User: The target is ferredoxin from Candidatus Collierbacteria: MSDPRLKRKFIVSIDPERCIGCGSCESISELIFKLNEKGVAEVRSQDGDDEDKLLAAQSCPTNAIKVVDLETGEVQWPKVKIQKGGEEGEE

The starting nanobody, numbered sequentially along its chain, is: EVQLQASGGGLVQAGGSLRLSCAASGSIFKIYYMAWYRQSPGKERELVAKSIRRGTEYADSVKGRFTISNDAAKNTVDLQMNSLKPEDTAVYYCNAFVEDYSLGTDNAFDVWGQGTQVTVSS

A model of the two together, with the target as the first chain:
């Protein structure tokens, strides 16, 4: 019988210096995200849906939210760009 | 506050070996993964090796020569570097992706150690 805690799990990381306090992440999931008293997003819980974590990160206007796959350590969002210059970011 | 302490660098002749070690310390924290990066003058910092739950990841340039290992009980990660080449000369940085429970948030973030110089002479 599978243990739900053994399922793939994403971890969110917020850079508070990039956050402008738009509230998109909190609107997507109040379980995971909240704005603090200074209007900056904080992680309330890592226990919410992985799909909500990705949606919030993708919706963040300043890319303040990173999503990492706990099992592999790979960044799911933002997409990694090695260099500027246009061509390096297209695969 | 979580801190990383790296050690084991130095000067070695080409073909030689070095072992780097990195230890995490702090009050109450969780480590999601640990890694080694390096940076040569004029270049961007690059991943060398990452220790993750499902295994390890290595840069192509070090596969077969370097081995990363961790000890979760001690919160340490080591990098065994064999068959060293002058091109491996760099400052090596350990990194951990952590949650620090003393901060009052479930946010996760990267912590970086001080660099340790590795110099490989020909």
């Amino acid at each position: 019988m599978s243990d739900p805690r053994l399922k793939r799990k994403f971890i969110v990381s917020i850079d508070p210096e990039r956050c402008i306090g738009c509230g998109s992440c909190e609107s997507i999931s109040e379980l995971i995200f909240k704005l603090n008293e200074k209007g900056v997003a904080e992680v309330r819980s890592q226990d919410g849906d992985d799909e909500d974590k990705l949606l919030a990160a993708q919706s963040c206007p300043t890319n303040a939210i990173k999503v990492v796959d706990l099992e592999t350590g790979e960044v799911q969002w933002p997409k990694v760009k090695i260099q500027k210059g246009g061509e390096e970011g297209e695969e | 506050e979580v801190q990383l302490q790296a050690s084991g660098g130095g000067l070695v002749q080409a073909g030689g070996s070095l072992r780097l070690s990195c230890a995490a310390s702090g009050s109450i924290f969780k480590i999601y993964y640990m890694a080694w990066y390096r940076q040569s003058p004029g270049k961007e910092r690059e991943l060398v090796a990452k220790s993750i739950r499902r295994g390890t990841e290595y840069a192509d340039s070090v596969k077969g020569r370097f081995t990363i290992s961790n000890d979760a009980a001690k919160n340490t990660v080591d990098l065994q570097m064999n068959s060293l080449k002058p091109e491996d000369t760099a400052v090596y940085y350990c990194n951990a992706f952590v949650e620090d429970y003393s901060l009052g948030t479930d946010n996760a973030f990267d912590v970086w150690g001080q660099g340790t110089q590795v110099t490989v002479s020909s």

Reply: Every structure and effect described here comes from computational prediction, not measurement.

User: What does Y33I do in the binder's CDR1?

Reply: The modelled interaction gets stronger. Tyr33 only grazes the target's Val68 and Gly73, whereas the shorter, branched isoleucine settles against Gly73, suggesting a better fit. Elsewhere, the binder's Glu99 gains a salt bridge to target Arg8, and its Thr105 trades a hydrogen bond to the target's Val43 backbone for contact with Glu42. This candidate becomes the best design so far.

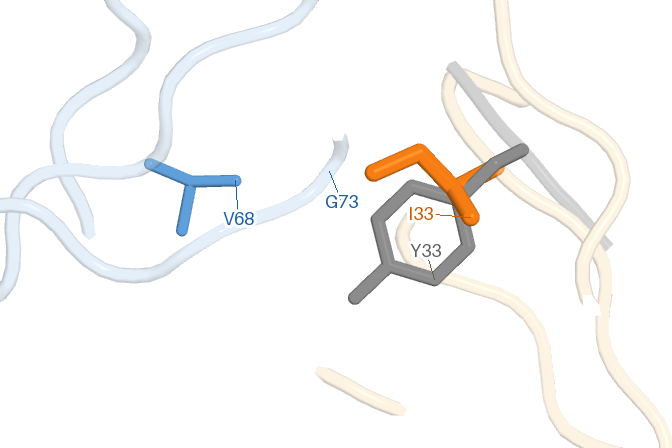
Y33I is shown near target Val68 and Gly73, with the old side chain gray, the new one orange and target residues blue. In every panel, a dashed line is a polar contact in that particular model; the description keeps to bonds found in a majority of the models.

User: And Y32F, next door?

Reply: This swap weakens the modelled interaction, so Tyr32 stays. Phenylalanine still lies against the target's Ile11 and Leu70, but it lacks the hydroxyl and loses tyrosine's hydrogen bond to target Arg8. The binder's Glu99 also loses its salt bridge to that arginine. These polar losses probably explain the decline.

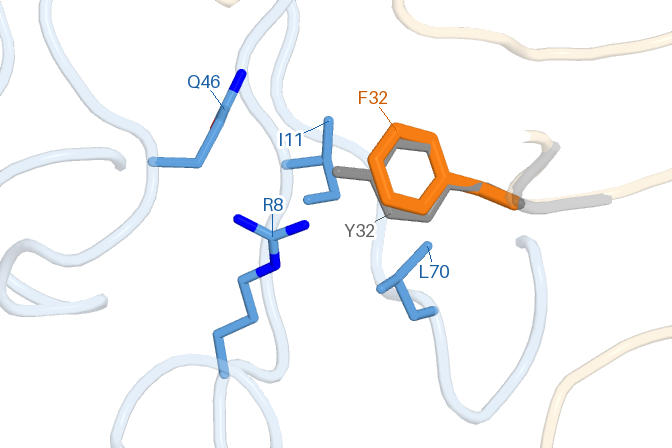
Y32F is shown with target Arg8, Ile11 and Leu70.

User: What about I52T+E57I+F97L, spanning CDR2 and CDR3?

Reply: The modelled interaction is weaker, and the candidate is dropped. Thr52 keeps isoleucine's contact with target Thr72 and adds a hydrogen bond to the target's Glu71 backbone. Binder position 57 just brushes Thr72 either way. Leu97 retains the target's Ile11 and Val68 but no longer reaches Ser13 as phenylalanine does. That loss may matter, though the swaps cannot be judged separately here.

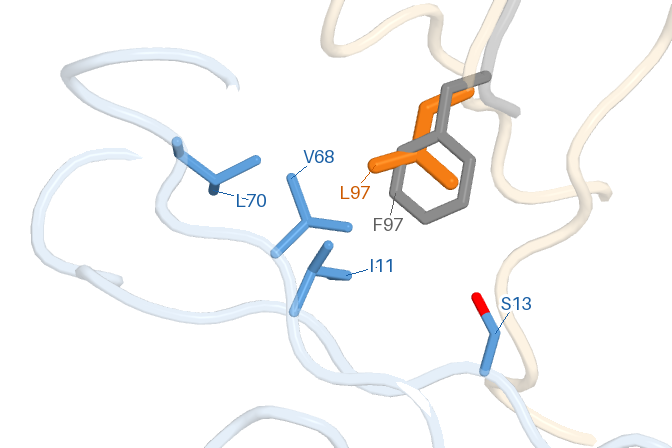
F97L is shown with target Ile11, Ser13 and Val68.

User: How does Y32F+F97T+N107F fare?

Reply: It leaves the modelled interaction far weaker, with no reliable placement on the target, and is discarded. In the best design so far, Tyr32 and Phe97 cover a largely hydrophobic target patch around Ile11, while CDR3's Asn107 hydrogen-bonds to the target's Ile14 backbone. The candidate alters all these positions at once, so the blame cannot be assigned.

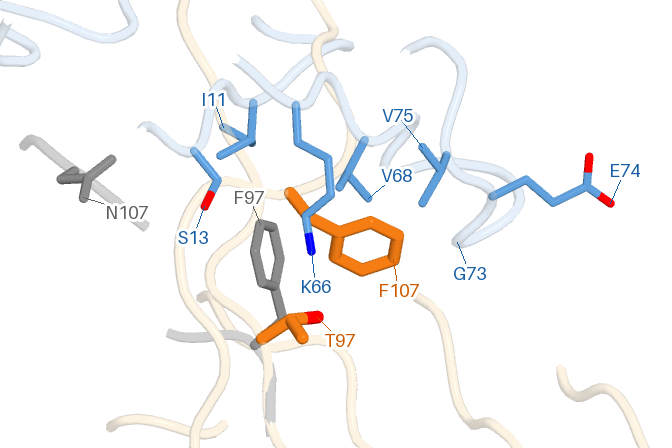
N107F and F97T, laid onto the earlier design's pose, are shown with target residues including Ile11, Ser13, Lys66 and Val68.

User: What happens with I52K in CDR2?

Reply: The modelled interaction weakens sharply, and the prediction no longer settles on a binding arrangement. Ile52 rests against the target's Thr72, and a long, charged lysine plausibly suits that close contact poorly, even with acidic target residues nearby. Isoleucine is kept.

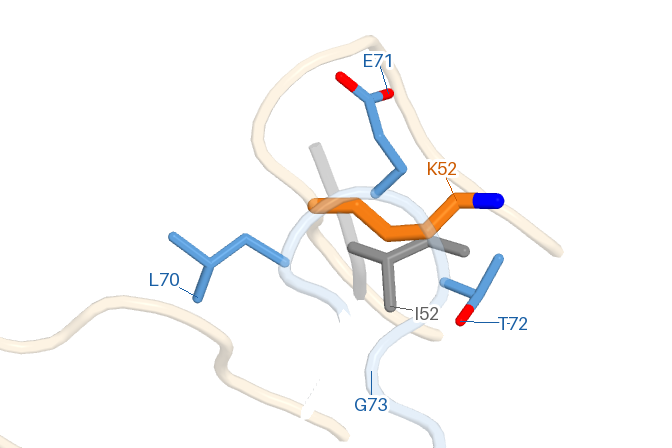
I52K is shown with target Leu70, Glu71, Thr72 and Gly73.

User: And A108T in CDR3?

Reply: A much weaker modelled interaction results, without a trustworthy pose, so alanine remains. Ala108 hydrogen-bonds through its backbone to the target's Ser13. Threonine has the same backbone atoms, so the likely trouble is its branched side chain, which may crowd the spot or bend the loop.

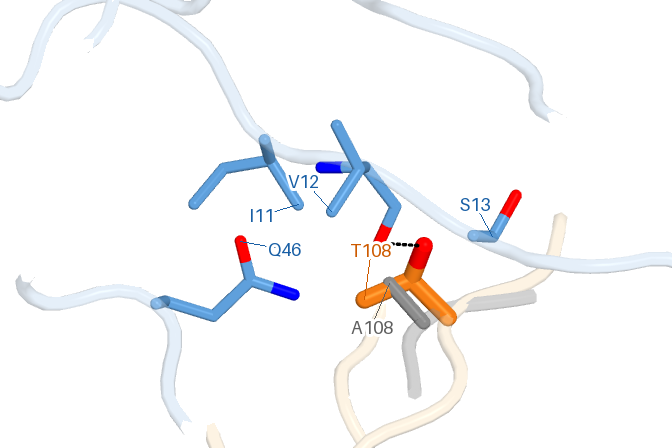
A108T is shown with target Ile11, Val12 and Ser13.

User: What comes of F97P+D106N+F109E, all in CDR3?

Reply: The modelled interaction gets far weaker, no dependable complex emerges, and the swaps are dropped. Originally, Phe97 covers the target's Ile11, Ser13 and Val68, and Phe109 skims Ser13. Asp106 pairs backbone to backbone with target Val43, lies along Arg44 and Ser45, and bonds through its backbone to Gln46. Proline removes both an aromatic ring and a backbone NH, which makes it a suspect, but nothing isolates its effect.

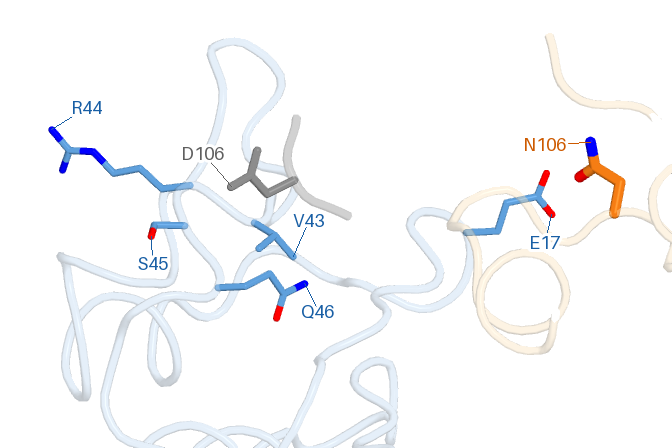
D106N, laid onto the earlier design's pose, is shown with target Val43, Arg44, Ser45 and Gln46.

User: How about R54F+E99T+T105N?

Reply: Together they strengthen the modelled interaction, making this the best design so far. In CDR2, Arg54's salt bridge to target Glu71 gives way to a phenylalanine ring against the target's Leu6 and Glu71. In CDR3, Thr99 has no lasting target contact in place of Glu99's salt bridge to Arg8, and Asn105 only brushes target Glu42 and Val43, where threonine sat against Glu42.

The binder's Tyr32 also loses its bond to Arg8, but its Ile33 now meets target Leu70, and its Arg53 forms a backbone hydrogen bond with that leucine. The closer fit there may outweigh the lost polar contacts, though no single swap can take the credit.

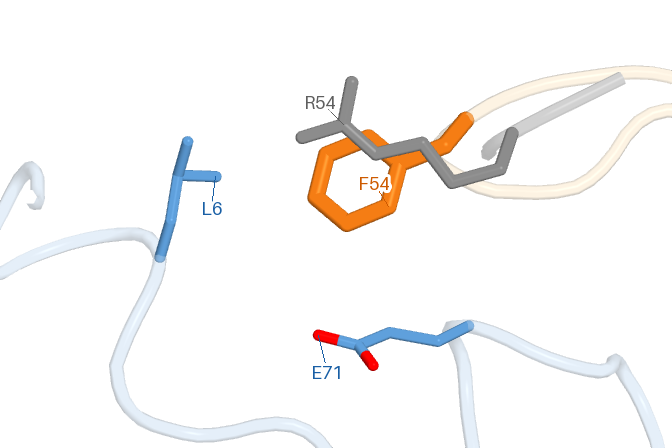
R54F is shown with target Leu6 and Glu71.

User: What does N105R do from there?

Reply: The modelled interaction becomes weaker, so Asn105 is retained. Where asparagine makes only glancing contact, arginine lies against the target's Glu42 and forms a salt bridge with it. The contacts do not explain the decline, but they show that an added charge pair is no guarantee of improvement.

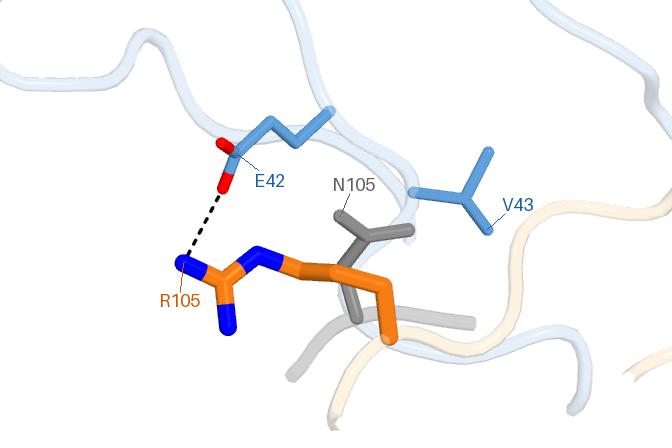
N105R is shown with target Glu42 and Val43.

User: And T99Y?

Reply: Here the modelled interaction weakens greatly, and Thr99 stays. Neither residue holds a consistent contact with the target, and the binder even gains hydrogen bonds from Lys50 and Asp106 to the backbone of target Thr72 and Gln46, respectively. The contacts leave this unexplained, though a bulky ring might disturb the shape of CDR3.

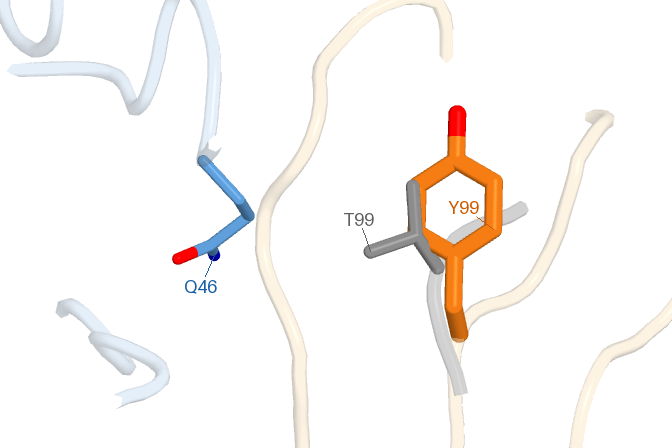
T99Y is shown with target Gln46.

User: What is the effect of N107V?

Reply: The modelled interaction is much weaker, with no credible docking, and the swap is rejected. Asn107 nestles against the target's Ile14 and Val43 while hydrogen-bonding to the Ile14 backbone. Valine might seem to suit those hydrophobic neighbours, but its side chain cannot hydrogen-bond, which is probably costly.

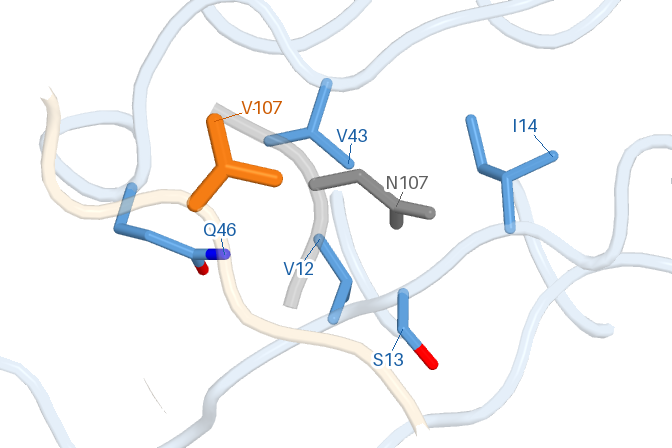
N107V is shown with target Ser13, Ile14 and Val43.

User: Back in CDR1, what about Y32D?

Reply: It makes the modelled interaction weaker, so tyrosine carries on. Tyr32 spans the target's Ile11 and Leu70, while aspartate reaches only Leu70. The binder's Ala108 picks up contact with Ile11, but a short, charged side chain still seems a poor substitute for a ring on this hydrophobic patch.

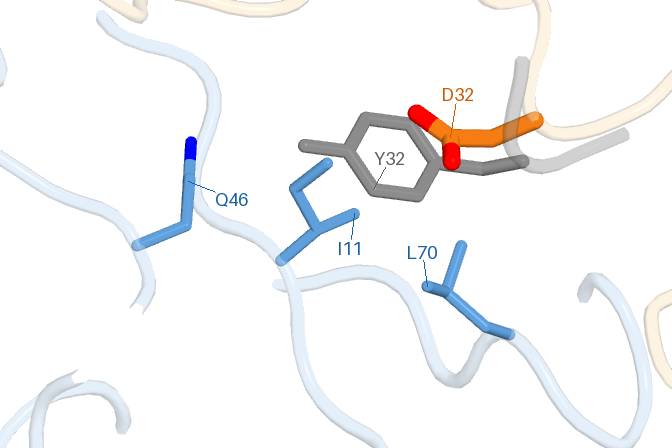
Y32D is shown with target Ile11 and Leu70.

User: And F109D in CDR3?

Reply: The modelled interaction is essentially unchanged, and the best design so far keeps Phe109. Both side chains merely skim the target's Ser13, which probably explains why such different chemistry is tolerated. The binder's Asp106 gains a hydrogen bond to the target's Gln46 backbone, without evident benefit.

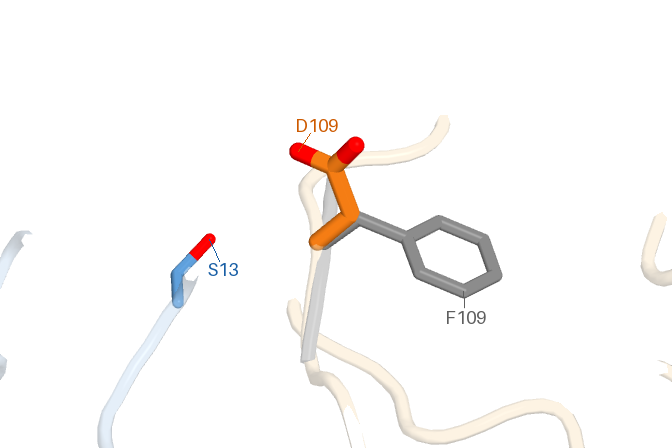
F109D is shown with target Ser13.

User: How does N107Y turn out?

Reply: The modelled interaction gets far weaker, and the binder's position becomes uncertain, so the candidate is set aside. Tyrosine can hydrogen-bond, but its hydroxyl sits at the end of a large ring. It probably cannot fit beside the target's Ile14 and Val43 and reach the backbone as asparagine does.

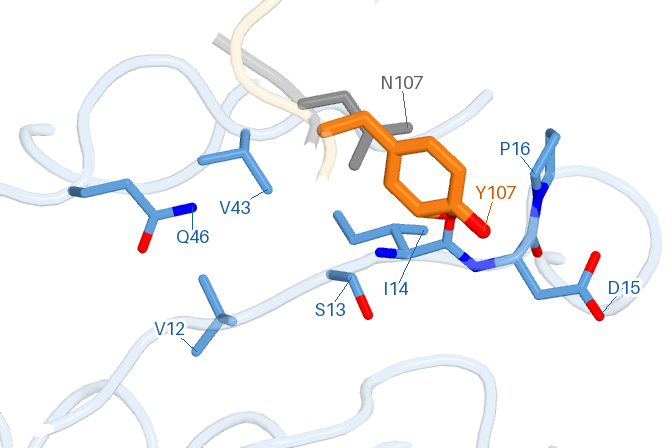
N107Y is shown with target residues including Ile14, Asp15, Pro16 and Val43.

User: What about N107Q?

Reply: The modelled interaction weakens, though less than with valine or tyrosine. Glutamine preserves the hydrogen bond to the target's Ile14 backbone, but lies against Ser13 and Ile14 and loses Val43. The amide appears to matter, and so does its reach, since one extra methylene changes the fit. Asn107 stays.

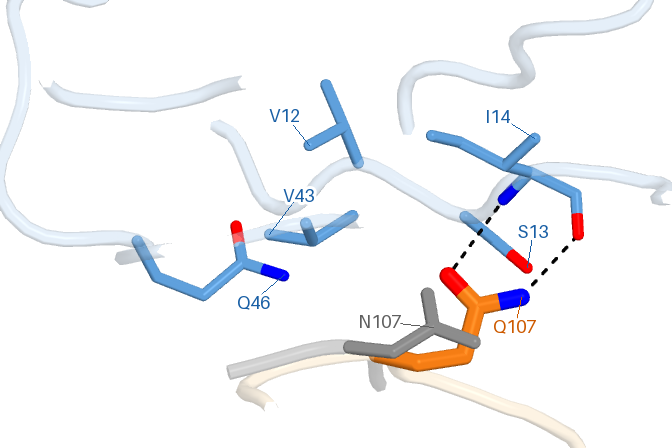
N107Q is shown with target Ser13, Ile14 and Val43.

User: What does E57I do on its own in CDR2?

Reply: The modelled interaction gets stronger, and the swap is kept. Glu57 sits near the target's Glu74, placing negative charges close together. Isoleucine is neutral and only grazes target Thr72, so the gain probably comes from relieving repulsion. The same swap was part of the weaker I52T+E57I+F97L candidate on an earlier design, so a losing combination can contain a useful change.

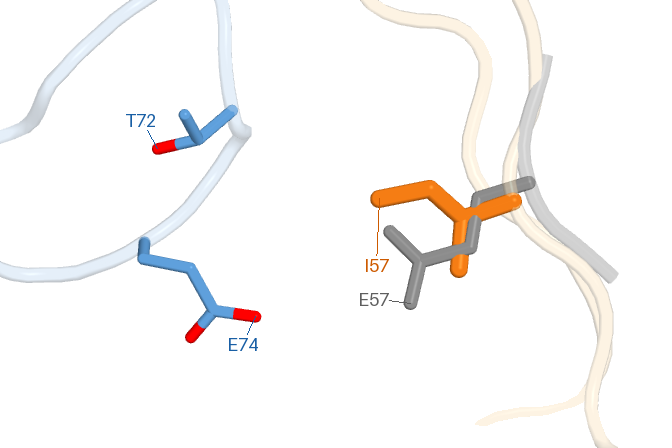
E57I is shown with target Thr72 and Glu74.

User: Which design is best overall?

Reply: The one carrying Y33I+R54F+E57I+E99T+T105N. Its modelled interaction is far stronger than the starting nanobody's, and its interface is predicted with confidence.

Its sequence is: EVQLQASGGGLVQAGGSLRLSCAASGSIFKIYIMAWYRQSPGKERELVAKSIRFGTIYADSVKGRFTISNDAAKNTVDLQMNSLKPEDTAVYYCNAFVTDYSLGNDNAFDVWGQGTQVTVSS

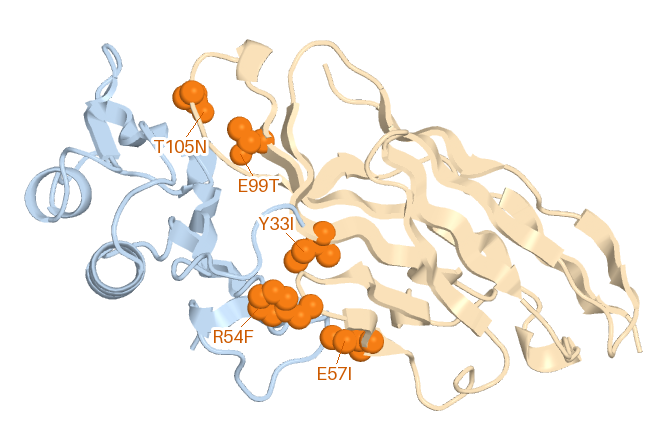
The final complex is shown with the target pale blue, the binder pale orange and the side chains that differ from the start as orange spheres.

User: What does this target want from a binder?

Reply: The predictions favor hydrophobic cover for the target's Ile11, Val68 and Leu70, supplied by the binder's Tyr32, Ile33 and Phe97. Along the target's Leu70 to Gly73, they favor Ile52 against Thr72, Lys50 bonded to the Gly73 backbone, and Arg53 bonded to the Arg8 and Leu70 backbones and salt-bridged to Glu71. Phe54 also rests on Glu71, though its benefit is seen only in combination. Binder position 57 does better with neutral isoleucine than with an acid near target Glu74.

In CDR3, they favor a precise fit: Asp106 paired with the target's Val43 backbone, a short amide at 107 for the Ile14 backbone, and a small alanine at 108 beside Ser13. Asp110 keeps an untested salt bridge to target Lys66, while binder position 109 tolerates either a ring or an acid.

The predictions argue against giving the binder phenylalanine or aspartate at 32, lysine at 52, tyrosine at 99, arginine at 105 or threonine at 108, and against every replacement tried for Asn107.